User: The target is an archaeal NusA-like transcription termination signal-binding factor.

Target sequence: MIRKLVFQDIQYINLFERVTRARPSDCFTYGIFLIFIVQEDQLSRAIGQHGVNAKKLSAVLNRRVKVISYNGNEVEFIHSIISPVRVKEVKVENGVVSIRAGPQSKALIIGKNSSRLKELKNILERYFKIDMIRVM

Starting minibinder: SDENRIKLLFKNEEDLSSFIKIVGKLFGNSGVDLKLEIITLPDGRKKVIAVRKSGDVKKFRRLVKKAYREFLASQ

A model of the two together, with the target as the first chain:
Amino acid sequence: MIRKLVFQDIQYINLFERVTRARPSDCFTYGIFLIFIVQEDQLSRAIGQHGVNAKKLSAVLNRRVKVISYNGNEVEFIHSIISPVRVKEVKVENGVVSIRAGPQSKALIIGKNSSRLKELKNILERYFKIDMIRVM
Amino acid sequence: SDENRIKLLFKNEEDLSSFIKIVGKLFGNSGVDLKLEIITLPDGRKKVIAVRKSGDVKKFRRLVKKAYREFLASQ
Repeated sequence: MIRKLVFQDIQYINLFERVTRARPSDCFTYGIFLIFIVQEDQLSRAIGQHGVNAKKLSAVLNRRVKVISYNGNEVEFIHSIISPVRVKEVKVENGVVSIRAGPQSKALIIGKNSSRLKELKNILERYFKIDMIRVM
Repeated sequence: SDENRIKLLFKNEEDLSSFIKIVGKLFGNSGVDLKLEIITLPDGRKKVIAVRKSGDVKKFRRLVKKAYREFLASQ
């Protein structure tokens, strides 16, 4: 597992901790979202009752904020990153991620010039071995 | 031999988090920008490479070493 934190990510992590009393292990961009990774047992505290902490973070940062966790379930992790985009199926086998989706969802996951797909691959490489992502 | 990179080792995620918090404090308004590359070793230790992105190289090195010393003092 390899994480790369630029100074702004460090500032985001420190601010997140001040607001939520939970400390993220990682922070990165996916599309319009700024995503924070927290331990599964801190997820509820990080989000807060009725999502109050996530809303506060979004307002302070002037960014759309998403808080997720990774518990080792690759399929659940992929779903949490791409949400709210709905897909028919996600499979992870031998370093290949296969995403089955309808035409609209497929376009959103791939993005212009495959930009969203490249972002997704870069994120997943932090957490597990991945050779390619197929969107079908 | 690379003055733009400093290698550090931490026992676990908690120690690493303490160091990163101090980095955030010391590098704010310093005129020096950096990146941290963090590798989790098989035994759970955290290898960190602090990489200078811009700003004075001597100040970069001084601030990274200061952050590490402050981390040690907080143990």

Expert: All structures and effects on binding described here are computed predictions, not measurements.

User: The first trial makes the binder mutations G24->F and L36->Y. What do they do?

Expert: G24, in the binder's first helix, grazes target F7, I10 and N14. L36, in its second strand, forms a backbone hydrogen bond with target L5 and rests against I10. Predicted binding is greatly reduced, and no reliable pose emerges. Two aromatic rings probably crowd the surface around target I10, though either could be responsible.

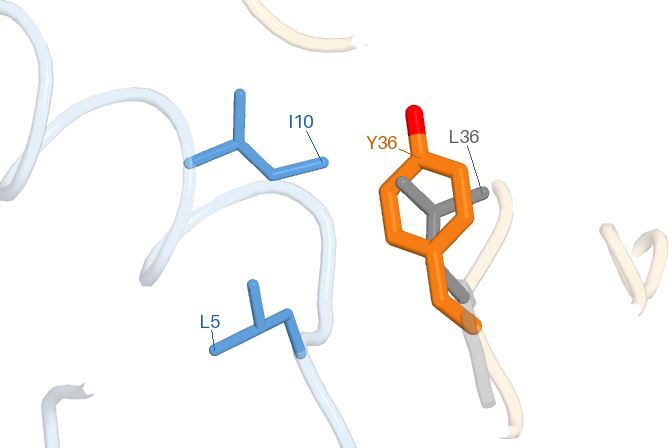
Binder L36->Y near target L5 and I10, overlaid on the parent pose, with the old side chain gray, the new one orange and target residues blue. Each close-up shows one of several predicted models, with close polar atoms joined by dashes; the text goes by what most predictions agree on, which may be fewer bonds.

User: What about K21->R in the binder's first helix?

Expert: K21 forms a salt bridge with target E17. The mutation is computed to be favorable, and this becomes the parent sequence. R21 keeps the bridge and also lies against target R23, despite their like charges. Arginine's broad, flat guanidinium group may serve both neighbors better than lysine's amine.

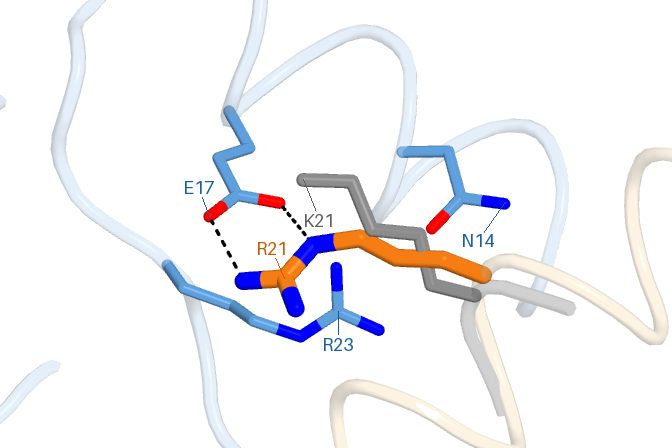
Binder K21->R with target N14, E17 and R23.

User: How do L36->S and E37->D fare?

Expert: Binder L36 pairs with target L5 and packs against I10, while E37 only brushes target R3 and K4. The variant ranks far worse and has no dependable pose. Serine is small and polar, so losing hydrophobic cover over target I10 is a plausible cause, although the shorter acid at 37 may contribute.

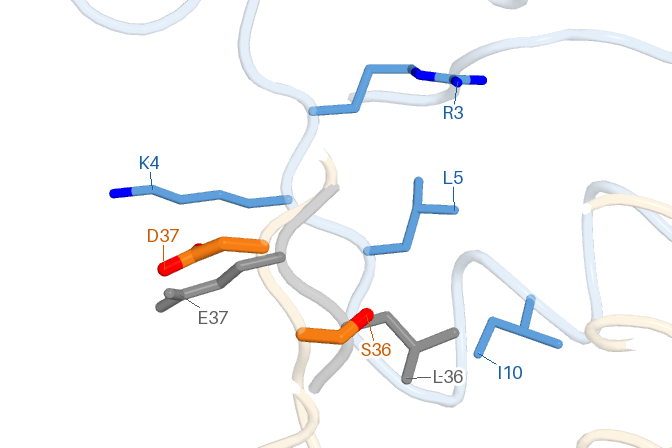
Binder L36->S and E37->D overlaid on the parent pose, with target R3, K4, L5 and I10.

User: And S18->A with L34->M?

Expert: Binder S18 has no consistent target contact. L34, on the second strand, meets target F7 through both backbone hydrogen bonding and side-chain packing. Predicted binding is essentially unchanged, so the parent sequence stays. A18 makes no steady contact either, and M34 keeps the hydrogen bond without the packing. The backbone pairing may be what matters most there.

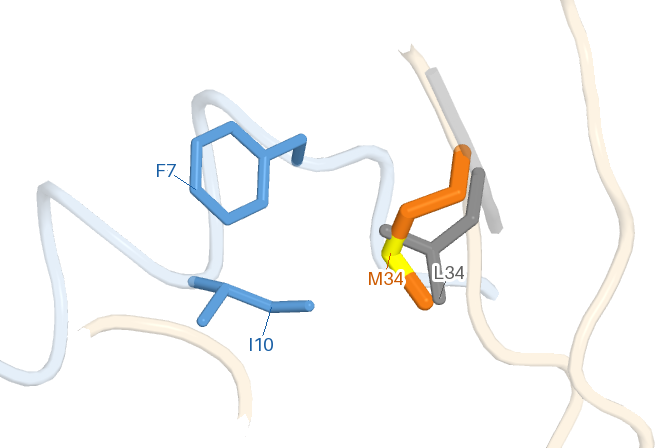
Binder L34->M with target F7 and I10.

User: What happens with R21->K and R52->K?

Expert: Binder R21 bridges to target E17 and leans on R23, while R52, in the third strand, has no regular partner on the target. Computed binding goes down. K21 retains the salt bridge and stays near target R23 but no longer packs against it, and K52 adds no contact. This agrees with the earlier preference for arginine at 21, although the second mutation could play a part.

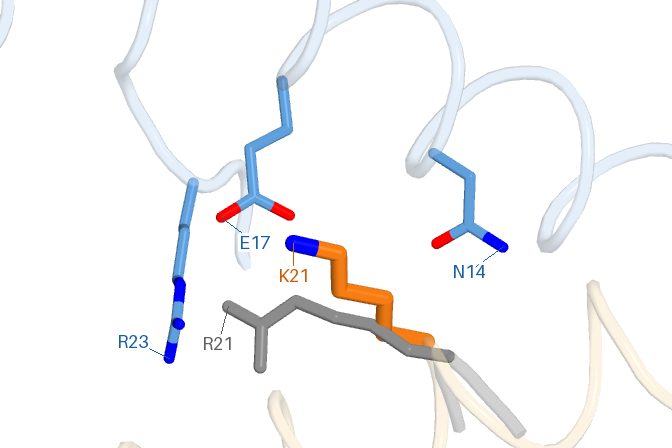
Binder R21->K with target N14, E17 and R23.

User: What does F27->A do?

Expert: F27, in the binder's first helix, sits against target F7. Replacing it is computed to be unfavorable. A27 still touches F7, and binder G24 gains a backbone hydrogen bond to target Q11. However, binder L34 stops packing on F7, and binder S17 loses a hydrogen bond to target R23. The large ring probably helps organize the hydrophobic cluster around F7.

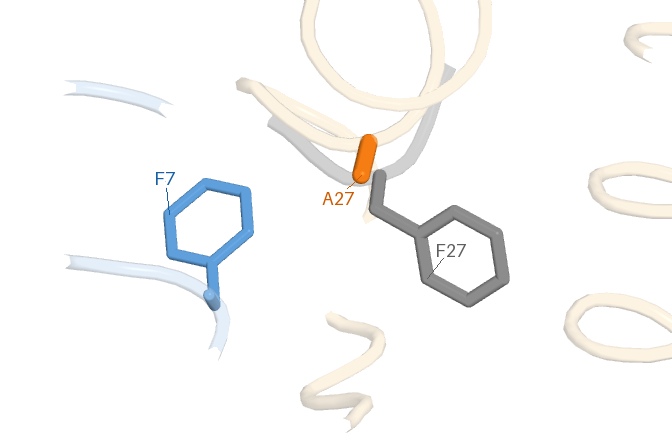
Binder F27->A with target F7.

User: How about D33->E and I38->W on the binder's second strand?

Expert: D33 lightly touches target F7. I38 shares a backbone hydrogen bond with target R3 and packs against R3 and L5. The pair is predicted to be severely damaging. E33 remains peripheral, while W38 keeps the old contacts and adds target K4. Binder I20 and E37 gain packing too, but binder E13 loses its salt bridge to target R3. The bulky indole may disturb that arginine, so the added contacts could come at the cost of a more valuable one.

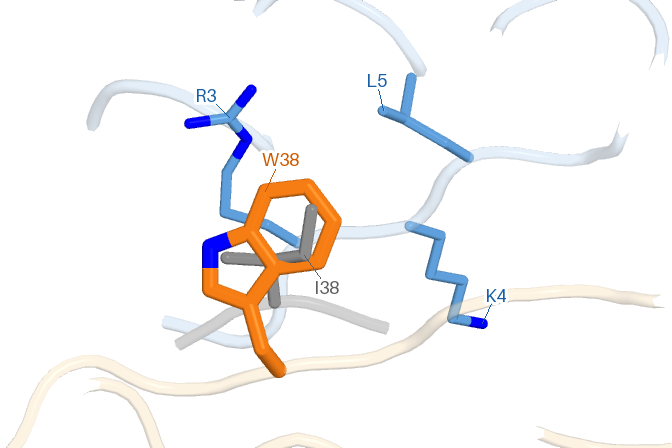
Binder I38->W with target R3, K4 and L5.

User: The next trial has I20->Q and I39->T. What is the result?

Expert: Binder I20 packs from the helix onto target I10, and I39 from the strand onto target I2. Predicted binding is improved, and both mutations enter the parent sequence. Q20 hydrogen-bonds to target R23, T39 just skims target M1 and I2, and binder V23 now packs on target F7. An amide may suit the boundary between the hydrophobic patch and the target's arginine, but the two mutations' effects are not separated.

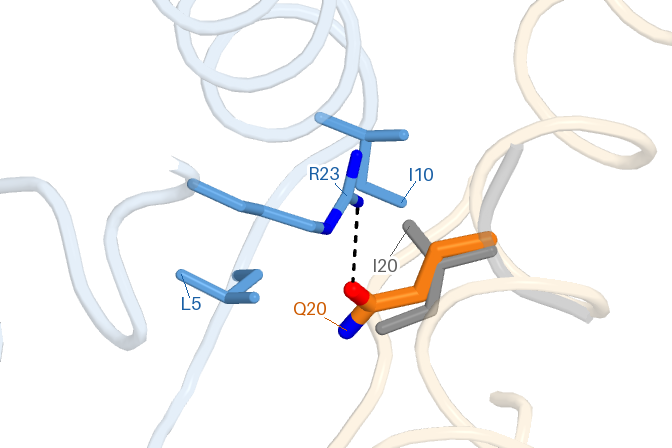
Binder I20->Q with target L5, I10 and R23.

User: What about R21->E?

Expert: Binder R21 pairs with target E17, close to target R23. Computed binding goes down sharply, with no credible pose. Glutamate would replace the salt bridge with repulsion from E17, and any attraction to R23 apparently cannot compensate.

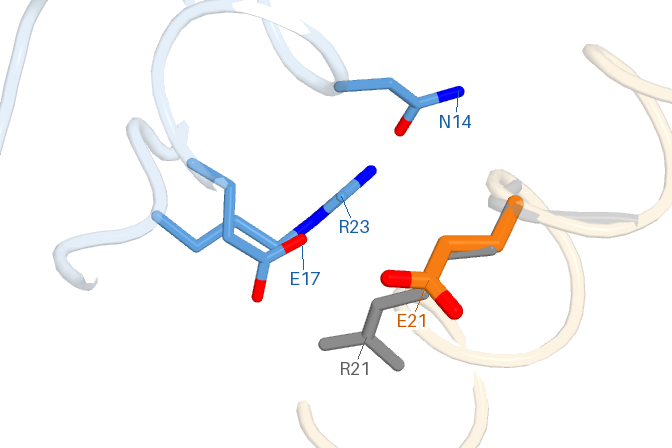
Binder R21->E overlaid on the parent pose, with target N14, E17 and R23.

User: And R21->D together with K46->L?

Expert: Binder R21 supplies the bridge to target E17, and K46, on the third strand, sits near the like-charged target R3. This variant ranks much worse and yields no reliable pose. Leucine could relieve repulsion at 46, but an acid facing E17 probably dominates, as the glutamate result suggests.

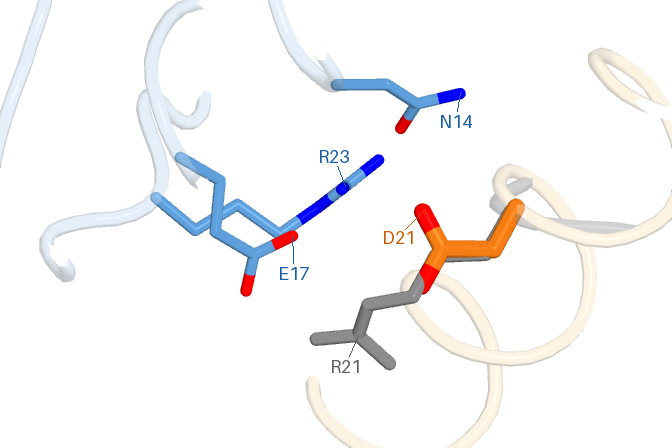
Binder R21->D overlaid on the parent pose, with target N14, E17 and R23.

User: How does V23->M fare?

Expert: V23, in the binder's first helix, rests against target F7. Predicted binding is reduced. M23 makes only glancing contact with the ring, suggesting that a long, flexible side chain fits here less snugly than compact valine.

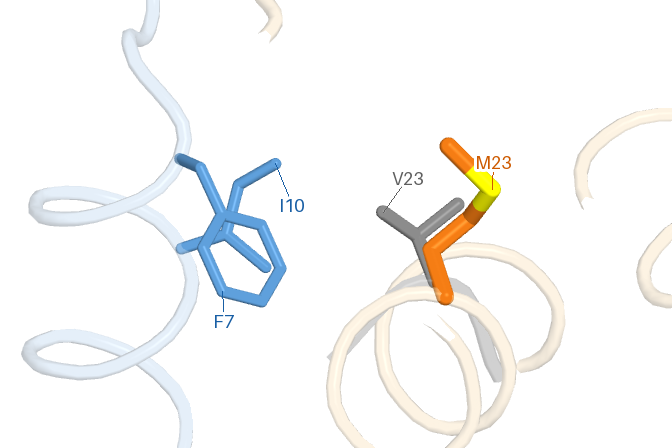
Binder V23->M with target F7 and I10.

User: What do E13->T and V23->I do?

Expert: Binder E13 reaches from the helix to form a salt bridge with target R3, and V23 contacts target F7. The combination is computed to be strongly unfavorable. I23 still packs on F7, but T13 has no steady partner, and binder I38 no longer packs on target R3. The missing bridge is the likelier cause, since it may hold R3 in place, though isoleucine is not cleared.

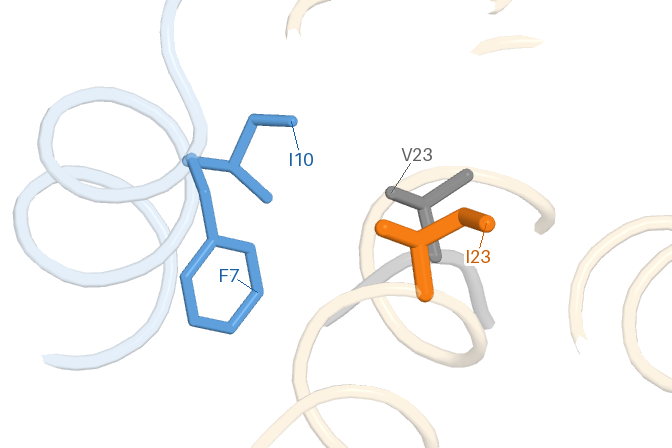
Binder V23->I with target F7 and I10.

User: What about Q20->I with R21->K?

Expert: Binder Q20 hydrogen-bonds to target R23, and R21 bridges to target E17. Restoring both starting residues ranks worse. I20 returns to target I10 and K21 keeps the bridge, but binder S17 loses its contacts with target R23, and binder V23 its packing on F7. Weaker engagement of target R23 may explain the drop, which cannot be assigned to either mutation alone.

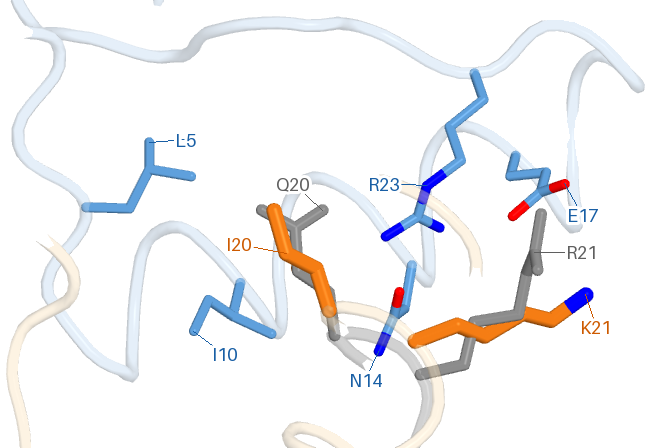
Binder Q20->I and R21->K with target L5, I10, N14, E17 and R23.

User: And R21->N?

Expert: Again the residue replaced is the binder's salt-bridge partner for target E17. The mutation is predicted to be highly damaging, leaving no trustworthy pose. Asparagine is neutral, so repulsion is not needed to upset this site. Position 21 seems to require a long, positively charged side chain.

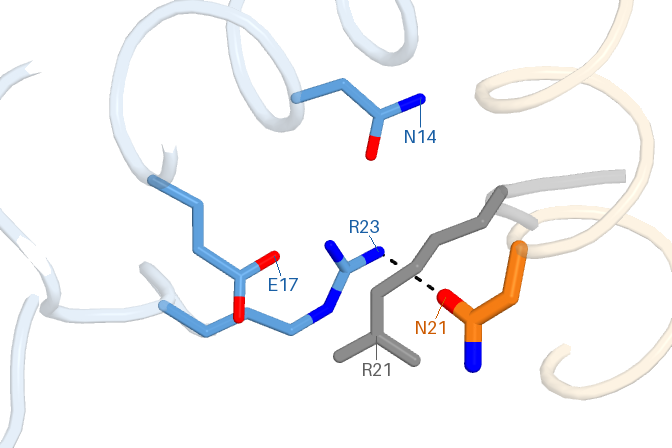
Binder R21->N overlaid on the parent pose, with target N14, E17 and R23.

User: What happens with E3->P and S17->G?

Expert: Binder E3 lies in a loop with no steady target contact, while S17, in the helix, hydrogen-bonds to and packs against target R23. Computed binding goes up, and the parent sequence takes both mutations. P3 makes no regular contact, G17 only grazes R23, and binder Q20 gains a backbone hydrogen bond with target N14. Glycine may let the helix settle closer, or proline may stiffen the loop, but the contacts do not decide between them.

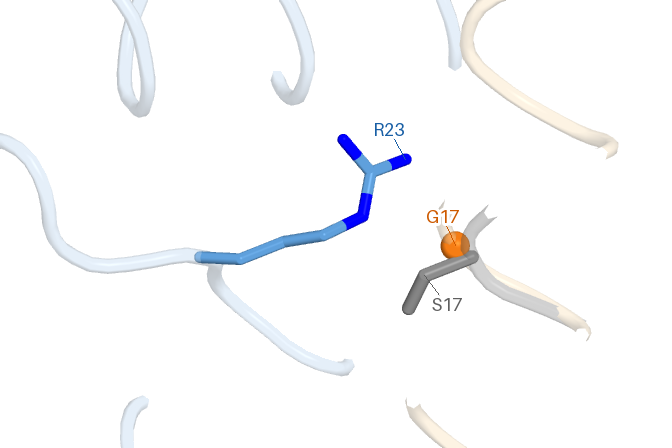
Binder S17->G with target R23.

User: How about E13->W and V23->L?

Expert: Binder E13 holds the salt bridge with target R3, and V23 lies against target F7. Predicted binding is greatly reduced, and the pose shifts. W13 merely brushes target R126, and L23 packs on target I10 instead of F7. Binder Q20 loses its bond to target N14, and binder I38 its packing on target R3. Both variants lacking E13 fare poorly, which points to the salt bridge, but both also alter position 23.

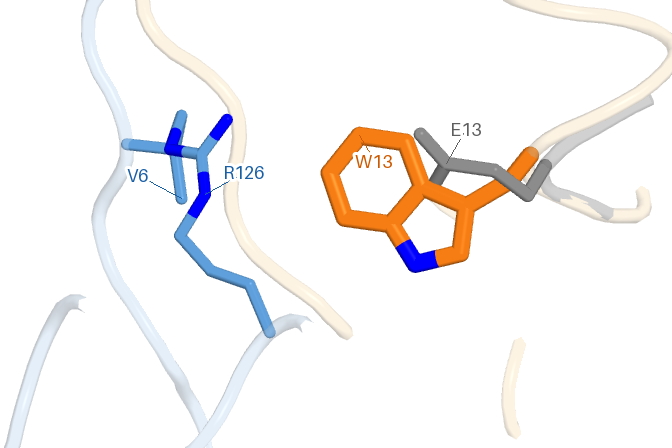
Binder E13->W with target V6 and R126, the earlier binder overlaid on the new pose.

User: What does L36->V do?

Expert: Binder L36 pairs with the backbone of target L5 and covers I10. The mutation is predicted to be tolerated, ranking about the same, and the parent sequence is kept. V36 preserves both contacts and also packs against L5. Beside the variants carrying tyrosine or serine, this suggests that a medium-sized aliphatic side chain suits the position.

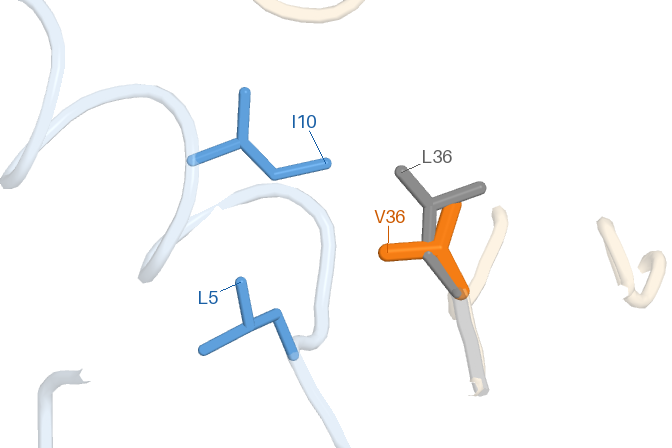
Binder L36->V with target L5 and I10.

User: And Q20->W with G24->H?

Expert: Binder Q20 hydrogen-bonds with target N14 and R23, and G24 lightly touches target F7, I10 and N14. The variant ranks far worse, without a convincing pose. Tryptophan removes the amide, and histidine adds a ring where the helix passes close to the target. Crowding is a reasonable guess, as with phenylalanine at 24, though neither ring at that position is tested alone.

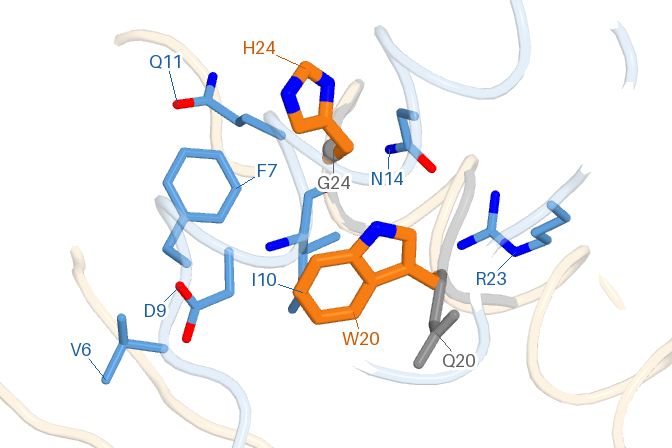
Binder Q20->W and G24->H overlaid on the parent pose, with target V6, F7, D9, I10, Q11, N14 and R23.

User: Which design is best overall, and what does this target want?

Expert: The best design carries E3->P, S17->G, I20->Q, K21->R and I39->T. It ranks far better than the start and has a confidently predicted interface.

Its sequence is: SDPNRIKLLFKNEEDLGSFQRIVGKLFGNSGVDLKLEITTLPDGRKKVIAVRKSGDVKKFRRLVKKAYREFLASQ

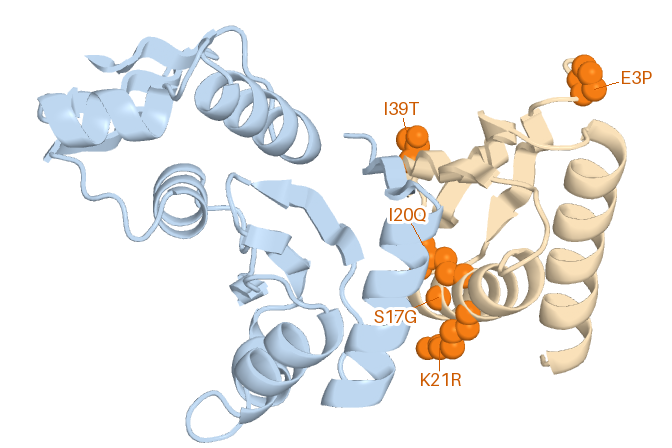
The final complex, with the target pale blue, the binder pale orange and side chains that differ from the start shown as orange spheres.

The predictions favor a binder strand whose positions 34, 36 and 38 pair with the backbone of target F7, L5 and R3, with binder K35 resting on target V6. Leucine or methionine serves at 34, leucine or valine at 36, and isoleucine at 38. From the binder's helix, compact V23 and aromatic F27 cover target F7.

Around this hydrophobic center, the predictions favor a positive residue at binder 21 facing target E17, preferably arginine. They also support glutamate at 13 for target R3 and glutamine at 20 for target N14 and R23, although those preferences rest on paired mutations.

They argue against acids or asparagine at binder 21, methionine at 23 and alanine at 27. Less certainly, they discourage serine at 36 and bulky rings at 13, 20, 24, 36 and 38.